Reshaping a minibinder for RimM

The target is ribosome maturation factor RimM from Acholeplasma laidlawii: MLYSIGKVVQTHGIKGEVKIKPHTDFDRFVKGFDVIIKDTKYKIQTVREQKDLLLVSFVGYPTLTDVEHLKQQEIYTDEEPLDLESDAFHLPKLIGLKVYDQHNYLIGTVLELVDVPQGYLLRILRDDNGKTVLIPFIDKFIKSVDETSIHIETIEGLI

The starting binder is a 74-residue miniprotein: MRELFRELFLQAFGEDKEIEFDNMLDRLENMPEVTYEDFVEELKKHPGFHKVPEGYIEVMYNVMQAHLRELAAQ

A model of the two together, with the target as the first chain:
Amino acid sequence: MLYSIGKVVQTHGIKGEVKIKPHTDFDRFVKGFDVIIKDTKYKIQTVREQKDLLLVSFVGYPTLTDVEHLKQQEIYTDEEPLDLESDAFHLPKLIGLKVYDQHNYLIGTVLELVDVPQGYLLRILRDDNGKTVLIPFIDKFIKSVDETSIHIETIEGLI
Amino acid sequence: MRELFRELFLQAFGEDKEIEFDNMLDRLENMPEVTYEDFVEELKKHPGFHKVPEGYIEVMYNVMQAHLRELAAQ
Repeated sequence: MLYSIGKVVQTHGIKGEVKIKPHTDFDRFVKGFDVIIKDTKYKIQTVREQKDLLLVSFVGYPTLTDVEHLKQQEIYTDEEPLDLESDAFHLPKLIGLKVYDQHNYLIGTVLELVDVPQGYLLRILRDDNGKTVLIPFIDKFIKSVDETSIHIETIEGLI
Repeated sequence: MRELFRELFLQAFGEDKEIEFDNMLDRLENMPEVTYEDFVEELKKHPGFHKVPEGYIEVMYNVMQAHLRELAAQ
């Protein structure tokens, strides 16, 4: 089943970026996700915000010529809609959020997102010692995210 | 990716385990192919392995593989 998630409105620059007007929250456009445009599958390489649009590039399409034909085309996914209550956040907005453990103890603050092959790590600046800790941004560790905080679950020895 | 792999390892096994990390990395870099099972067997050599969640090990493996790919591209 194909689900419409946005539209390519224009190309951007000469490095293969396109401007996308999303139909949904920005979180449907994430590095490593596949989208379908004109029956061809494209893997998202980069995503950045520009006002109410997204600037997106695709793996293997590094030039303006590679993406010119995508202008004005509808963007689809064959993945079922995500649970948006649990995924209604944007990766750049995670920086600065307060981090709490499974006992509701404040651990610290998200300092940065670190790119890894299959996603991201959170680098958290710990309040208790001023050092950082890396937590994979996956459901095993990330229990909830809201506008001001992230609740994580860790095991003894990782924090 | 090398430094990230080091950070993940030291976080899981102890900040004082830099020599153990260096020795393990040298072994991994000299293997013709490192499967996930091979990687897990290397990690099992270190005290505290049983406390490391599978999801964390999978991330470590992918970061380690990215390092090996970078090294092979030099």

The site combines strands bearing Val114, Leu121, Arg123 and Thr132 through Pro136 with loops bearing Val116, Pro117, Phe141, Ile155 and Leu158. The binder meets it mainly with helices 1 and 4. Every replacement is in the binder, and residues numbered above 100 belong to the target.

All structures and outcomes here come from prediction, not measurement, and real binding may differ. Each step is compared with the parent sequence, the best design so far.

Problem: Glu7, in helix 1, forms a salt bridge with Arg123 and rests against Leu134. Does aspartate in place of Glu7 leave predicted affinity intact?

Solution: No, predicted affinity drops, and the model cannot place the binder reliably. Aspartate keeps the charge but may be too short to reach Arg123.

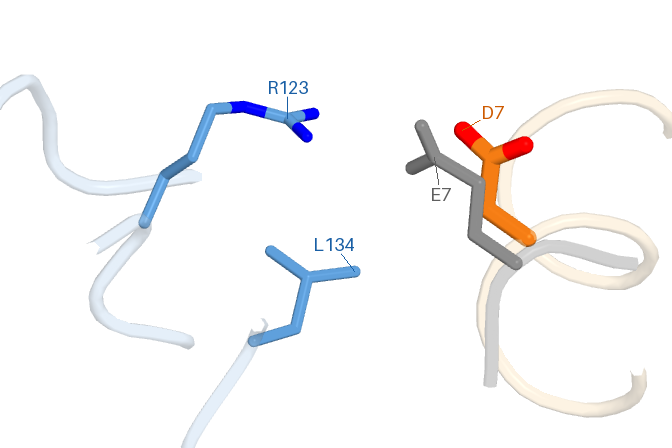
Aspartate (orange) in place of Glu7 (gray), with target residues Arg123 and Leu134 (blue). Dashes in these pictures mark polar contacts in a single prediction; only those that persist from model to model count as bonds in the text.

Problem: Rank leucine in place of Glu7 against the parent sequence, with its salt bridge. Which is predicted to bind more strongly?

Solution: The parent, by a wide computed margin. The variant finds no dependable arrangement. Leucine might suit Leu134, but offers Arg123 no polar partner.

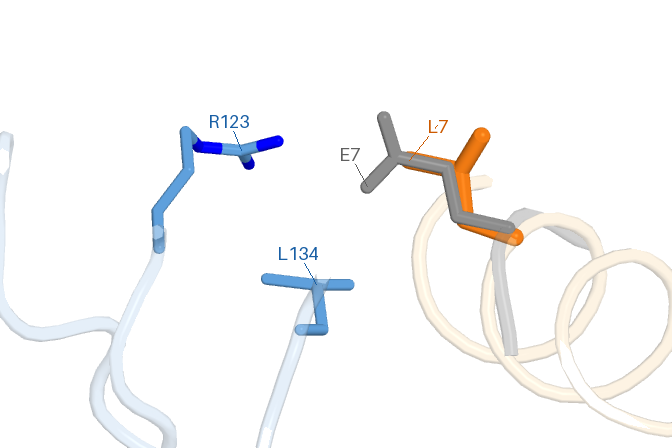
Leucine in place of Glu7, with Arg123 and Leu134.

Problem: Val63, in helix 4, lies against Val116. Does phenylalanine in place of Val63 improve predicted binding, or is it a liability?

Solution: It's a predicted liability, and the binder's placement becomes uncertain. The ring may be too bulky beside this target loop.

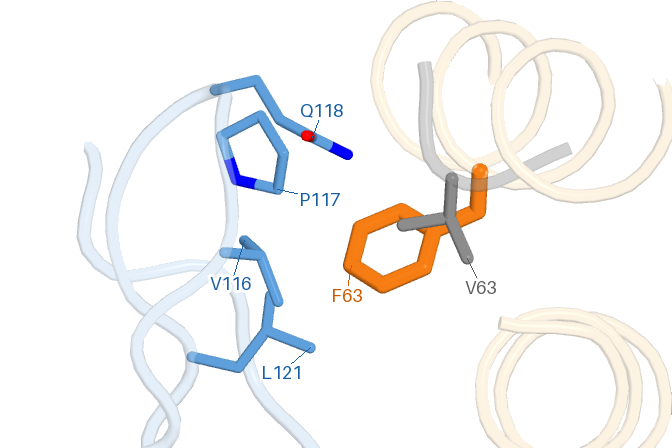
Phenylalanine in place of Val63, with Val116, Pro117, Gln118 and Leu121.

Problem: Could you say whether glutamine in place of Glu7, the partner of Arg123 and Leu134, is favorable?

Solution: Yes, the prediction is favorable, and Gln7 joins the parent sequence. A hydrogen bond to Arg123 replaces the salt bridge, while binder Asn62 loses touch with Gln118. Glutamine has glutamate's reach, so length and polarity seem to matter more than charge.

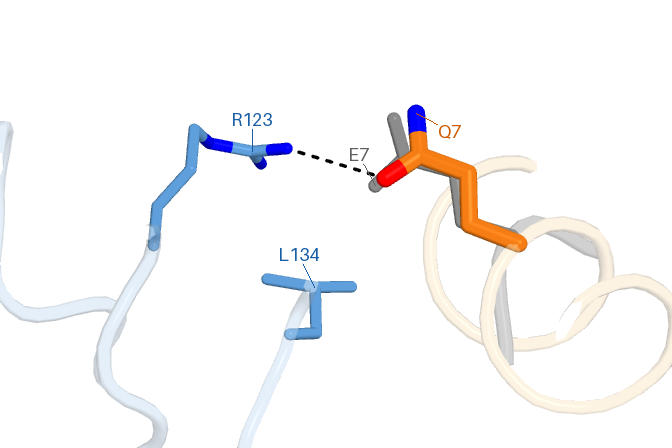
Glutamine in place of Glu7, with Arg123 and Leu134.

Problem: Met1, at the binder's tip, touches Pro117, while Asp26, in helix 2, has no lasting target contact. Do serine in place of Met1 and alanine in place of Asp26 leave predicted affinity intact?

Solution: No, it falls sharply, with no trustworthy model of the complex. Losing methionine's nonpolar contact could matter, but so could a change within helix 2.

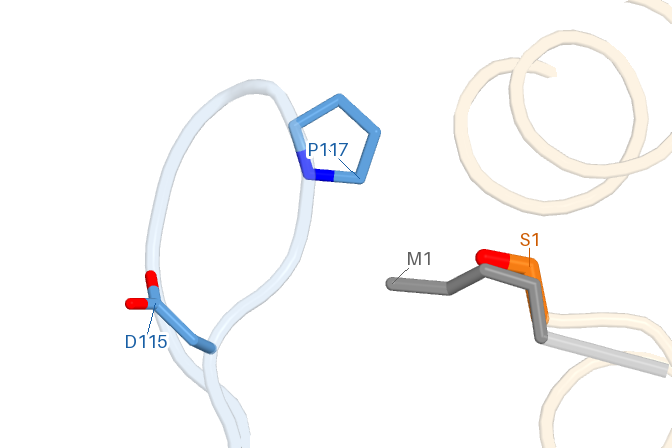
Serine in place of Met1, with Asp115 and Pro117.

Problem: Tyr56, in helix 4, sits against Pro136, Phe141 and Leu158. Rank tryptophan in place of Tyr56 against the parent: which should bind more strongly?

Solution: The variant is predicted to be stronger and becomes the parent. Trp56 keeps those neighbors and adds Ile135, its larger ring probably filling this hydrophobic patch better. The binder also shifts: its Gln11 gains a hydrogen bond to the Leu158 backbone, and its Tyr36 meets the target's His23.

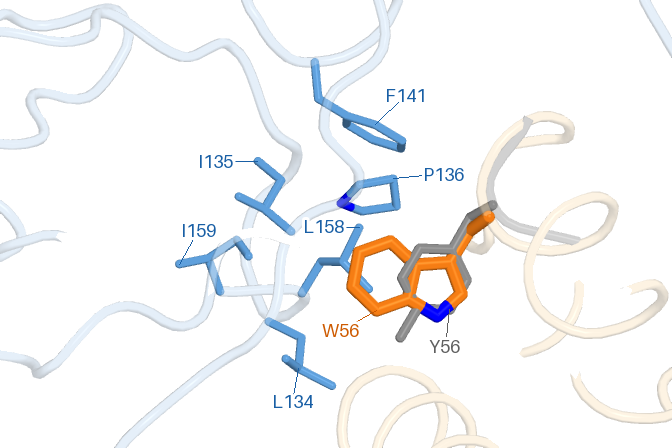
Tryptophan in place of Tyr56, the old binder overlaid on the new pose, with Ile135, Pro136, Phe141 and Leu158.

Problem: Ala12, in helix 1, grazes Leu158, and Lys51, in a loop, brushes Ile155. Are histidine in place of Ala12 and serine in place of Lys51 an improvement or a liability?

Solution: Together they are a large predicted liability, leaving the binder's position unresolved. Histidine may crowd Leu158, though this step cannot separate the replacements.

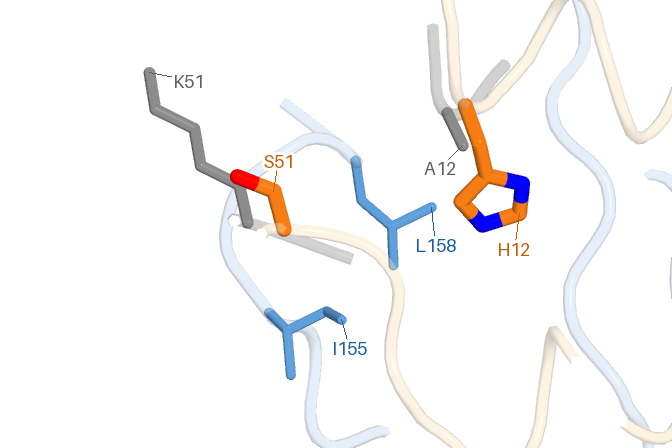
Histidine in place of Ala12 and serine in place of Lys51, with Ile155 and Leu158.

Problem: Gln11, in helix 1, rests on Val133 and Leu134 and hydrogen bonds to the backbones of Leu134 and Leu158. Could you say whether leucine in place of Gln11 is favorable?

Solution: No, it is predicted to be strongly unfavorable, and no convincing complex emerges. Despite the hydrophobic neighbors, the target's backbone probably needs a hydrogen bonding partner, which leucine's side chain cannot supply.

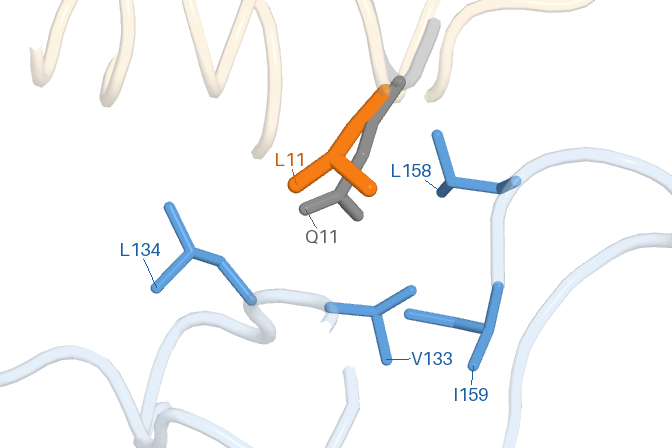
Leucine in place of Gln11, overlaid on the earlier pose, with Val133, Leu134 and Leu158.

Problem: Gln7 now hydrogen bonds to Arg123 and leans on Leu134. Does tyrosine in place of Gln7 leave predicted affinity intact?

Solution: No, it drops steeply, and the model loses confidence in the placement. Tyrosine can hydrogen bond, but its rigid ring probably cannot adopt glutamine's geometry.

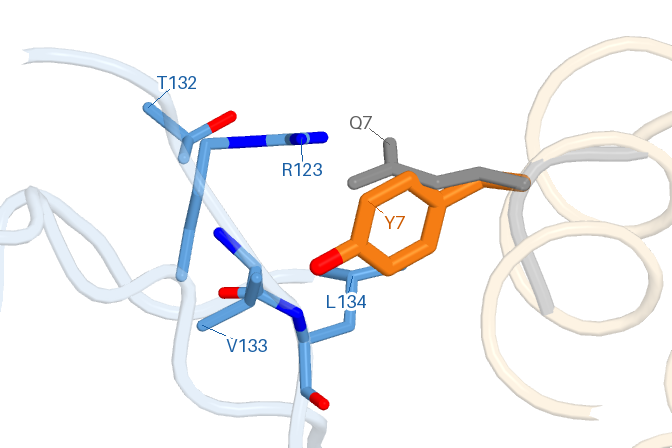
Tyrosine in place of Gln7, overlaid on the earlier pose, with Arg123, Thr132 and Leu134.

Problem: In helix 4, Gly55 skims Ile138 and Phe141, and Val59 contacts Pro136. Rank alanine in place of Gly55 plus threonine in place of Val59 against the parent: which should bind more strongly?

Solution: The variant comes out stronger in the prediction, and both replacements carry forward. Ala55 nestles against Lys140 and Phe141, while Thr59 stays on Pro136. Gln7 gains a hydrogen bond to the Thr132 backbone and Trp56 reaches Ile159, although binder Leu8 leaves Leu121 and Tyr36 leaves the target's His23. Alanine may fill a gap and steady the helix, but neither replacement can be credited alone.

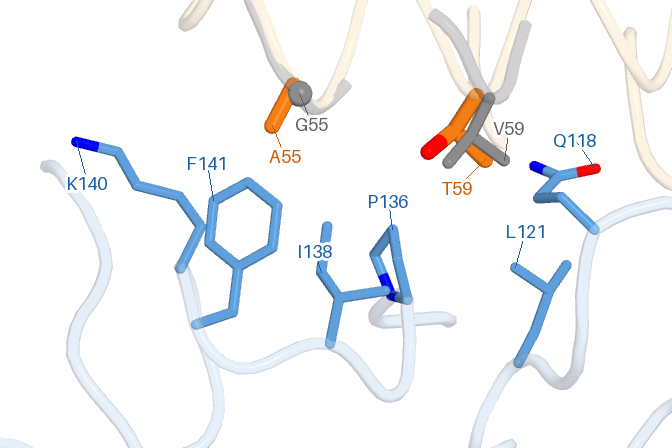
Alanine in place of Gly55 and threonine in place of Val59, with Pro136, Ile138, Lys140 and Phe141.

Problem: Ala12 still only grazes Leu158. Does tyrosine in place of Ala12 improve predicted binding, or is it a liability?

Solution: It's a severe predicted liability. Tyr12 reaches Ile155 and Leu8 regains Leu121, but Met1 loses its contact with Val116, and the backbone hydrogen bonds from Gln7 to Thr132 and Gln11 to Leu158 disappear. The ring seems to nudge helix 1 out of position.

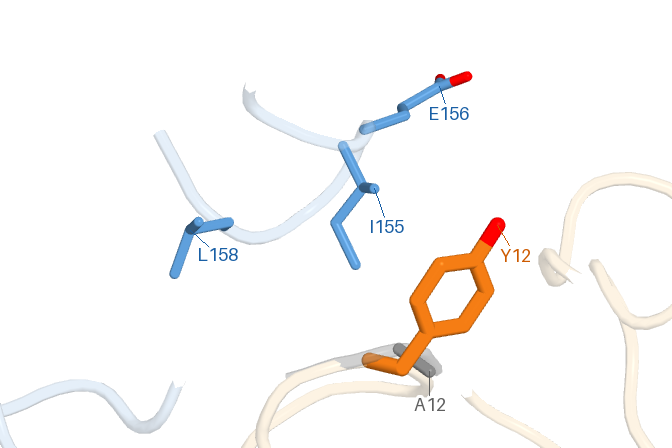
Tyrosine in place of Ala12, with Ile155, Glu156 and Leu158.

Problem: Gln11 still links the backbones of Leu134 and Leu158. Could you say whether alanine in place of Gln11 is favorable?

Solution: No, the prediction is very unfavorable, with no reliable docking. A methyl group can make neither hydrogen bond and probably falls short of Val133 too.

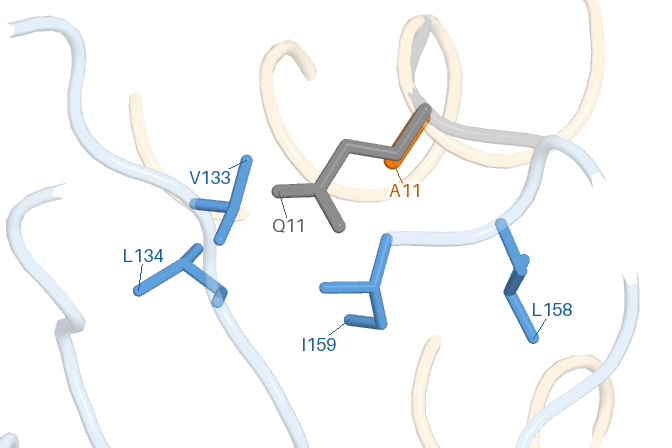
Alanine in place of Gln11, overlaid on the earlier pose, with Val133, Leu134 and Leu158.

Problem: With Ala55 and Thr59 now present, does leucine in place of Gln11, the same backbone partner, leave predicted affinity intact?

Solution: No, it again plunges, and the placement is doubtful. Since alanine and leucine both fare badly, the missing amide is a likelier cause than size.

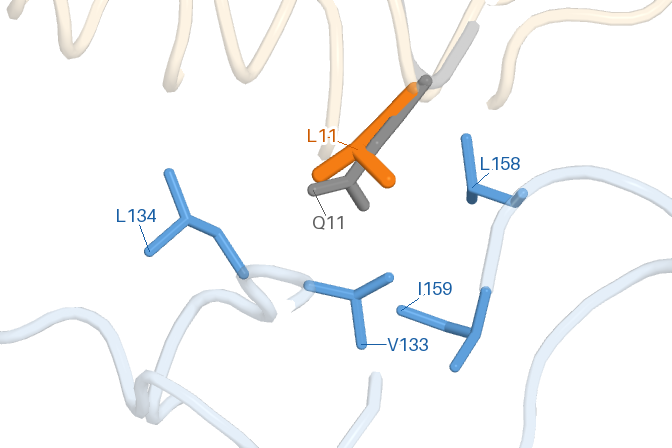
Leucine in place of Gln11, overlaid on the earlier pose, with Val133, Leu134 and Leu158.

Problem: Rank phenylalanine in place of Ala12, at the edge of Leu158, against the parent. Which should bind more strongly?

Solution: The parent is predicted to bind far more strongly. Phe12 contacts Ile155 and Leu158, and Met1 picks up Pro117, but the hydrogen bonds lost with tyrosine vanish again, and binder Pro53 leaves Leu158. That points to bulk rather than tyrosine's hydroxyl.

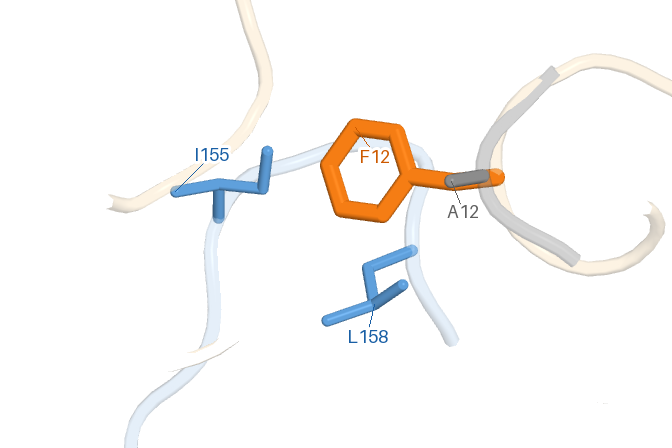
Phenylalanine in place of Ala12, the old binder overlaid on the new pose, with Ile155 and Leu158.

Problem: Ala12 and Lys51 lightly touch Leu158 and Ile155, respectively. Are valine in place of Ala12 and glutamate in place of Lys51 an improvement or a liability?

Solution: The pair is a predicted liability. Val12 presses against Leu158 and Glu51 only brushes Ile155, while Gln11 loses its bond to Leu158 and Trp56 loses Ile159. Crowding at position 12 would fit, but the charge reversal may contribute.

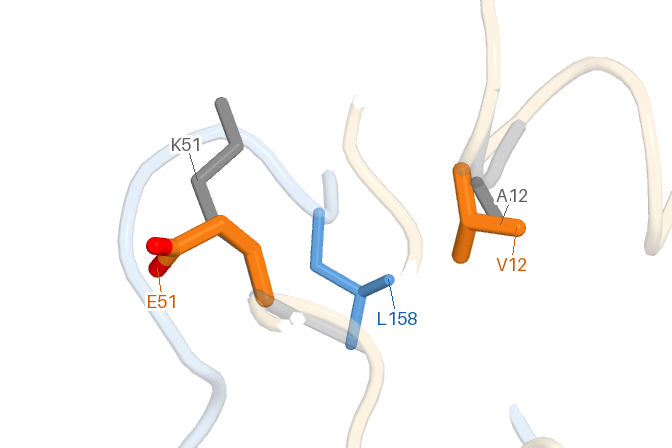
Valine in place of Ala12 and glutamate in place of Lys51, the old binder overlaid on the new pose, with Leu158.

Problem: Gln11 bonds to the target's backbone, and Thr59 rests on Pro136. Could you say whether phenylalanine in place of Gln11 with tyrosine in place of Thr59 is favorable?

Solution: No, the pair is predicted to be highly unfavorable, and the binder finds no settled position. Losing the amide could be enough, so the effect of Tyr59 remains unknown.

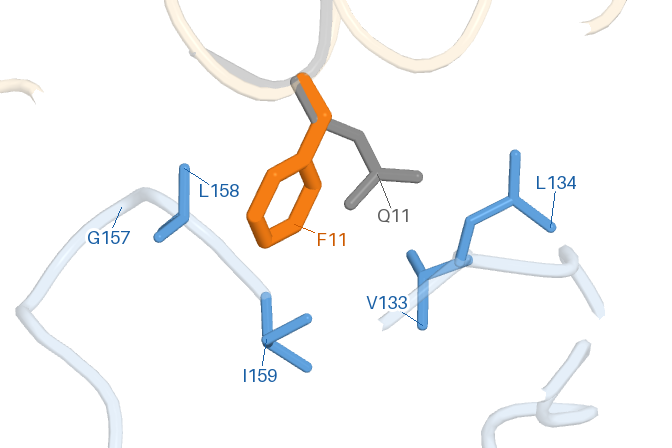
Phenylalanine in place of Gln11, overlaid on the earlier pose, with Val133, Leu134 and Leu158.

The best design carries Gln7, Ala55, Trp56 and Thr59. It has a confidently modelled interface and is predicted to bind far better than the start: MRELFRQLFLQAFGEDKEIEFDNMLDRLENMPEVTYEDFVEELKKHPGFHKVPEAWIETMYNVMQAHLRELAAQ

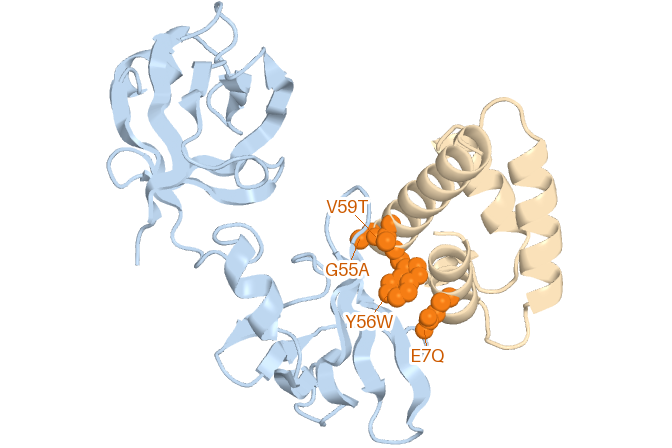
The final complex, target pale blue and binder pale orange, with side chains that differ from the start as orange spheres.

The predictions favor precise polar contacts from helix 1: glutamine at position 7 for Arg123 and the Thr132 backbone, and glutamine at 11 for the backbones of Leu134 and Leu158. Beside them, Leu4 and Leu8 cover Val114 and Leu134. On helix 4, they favor tryptophan at 56 in the hydrophobic patch around Pro136, Phe141 and Leu158, flanked by loop residue Pro53 and the compact pair Ala55 and Thr59, with valine at 63 against Val116.

They disfavor shortened, nonpolar or aromatic side chains at 7, losing the amide at 11, growth beyond alanine at 12, and phenylalanine at 63. Extra hydrophobic contact looks worthwhile only where it leaves the backbone hydrogen bonds undisturbed.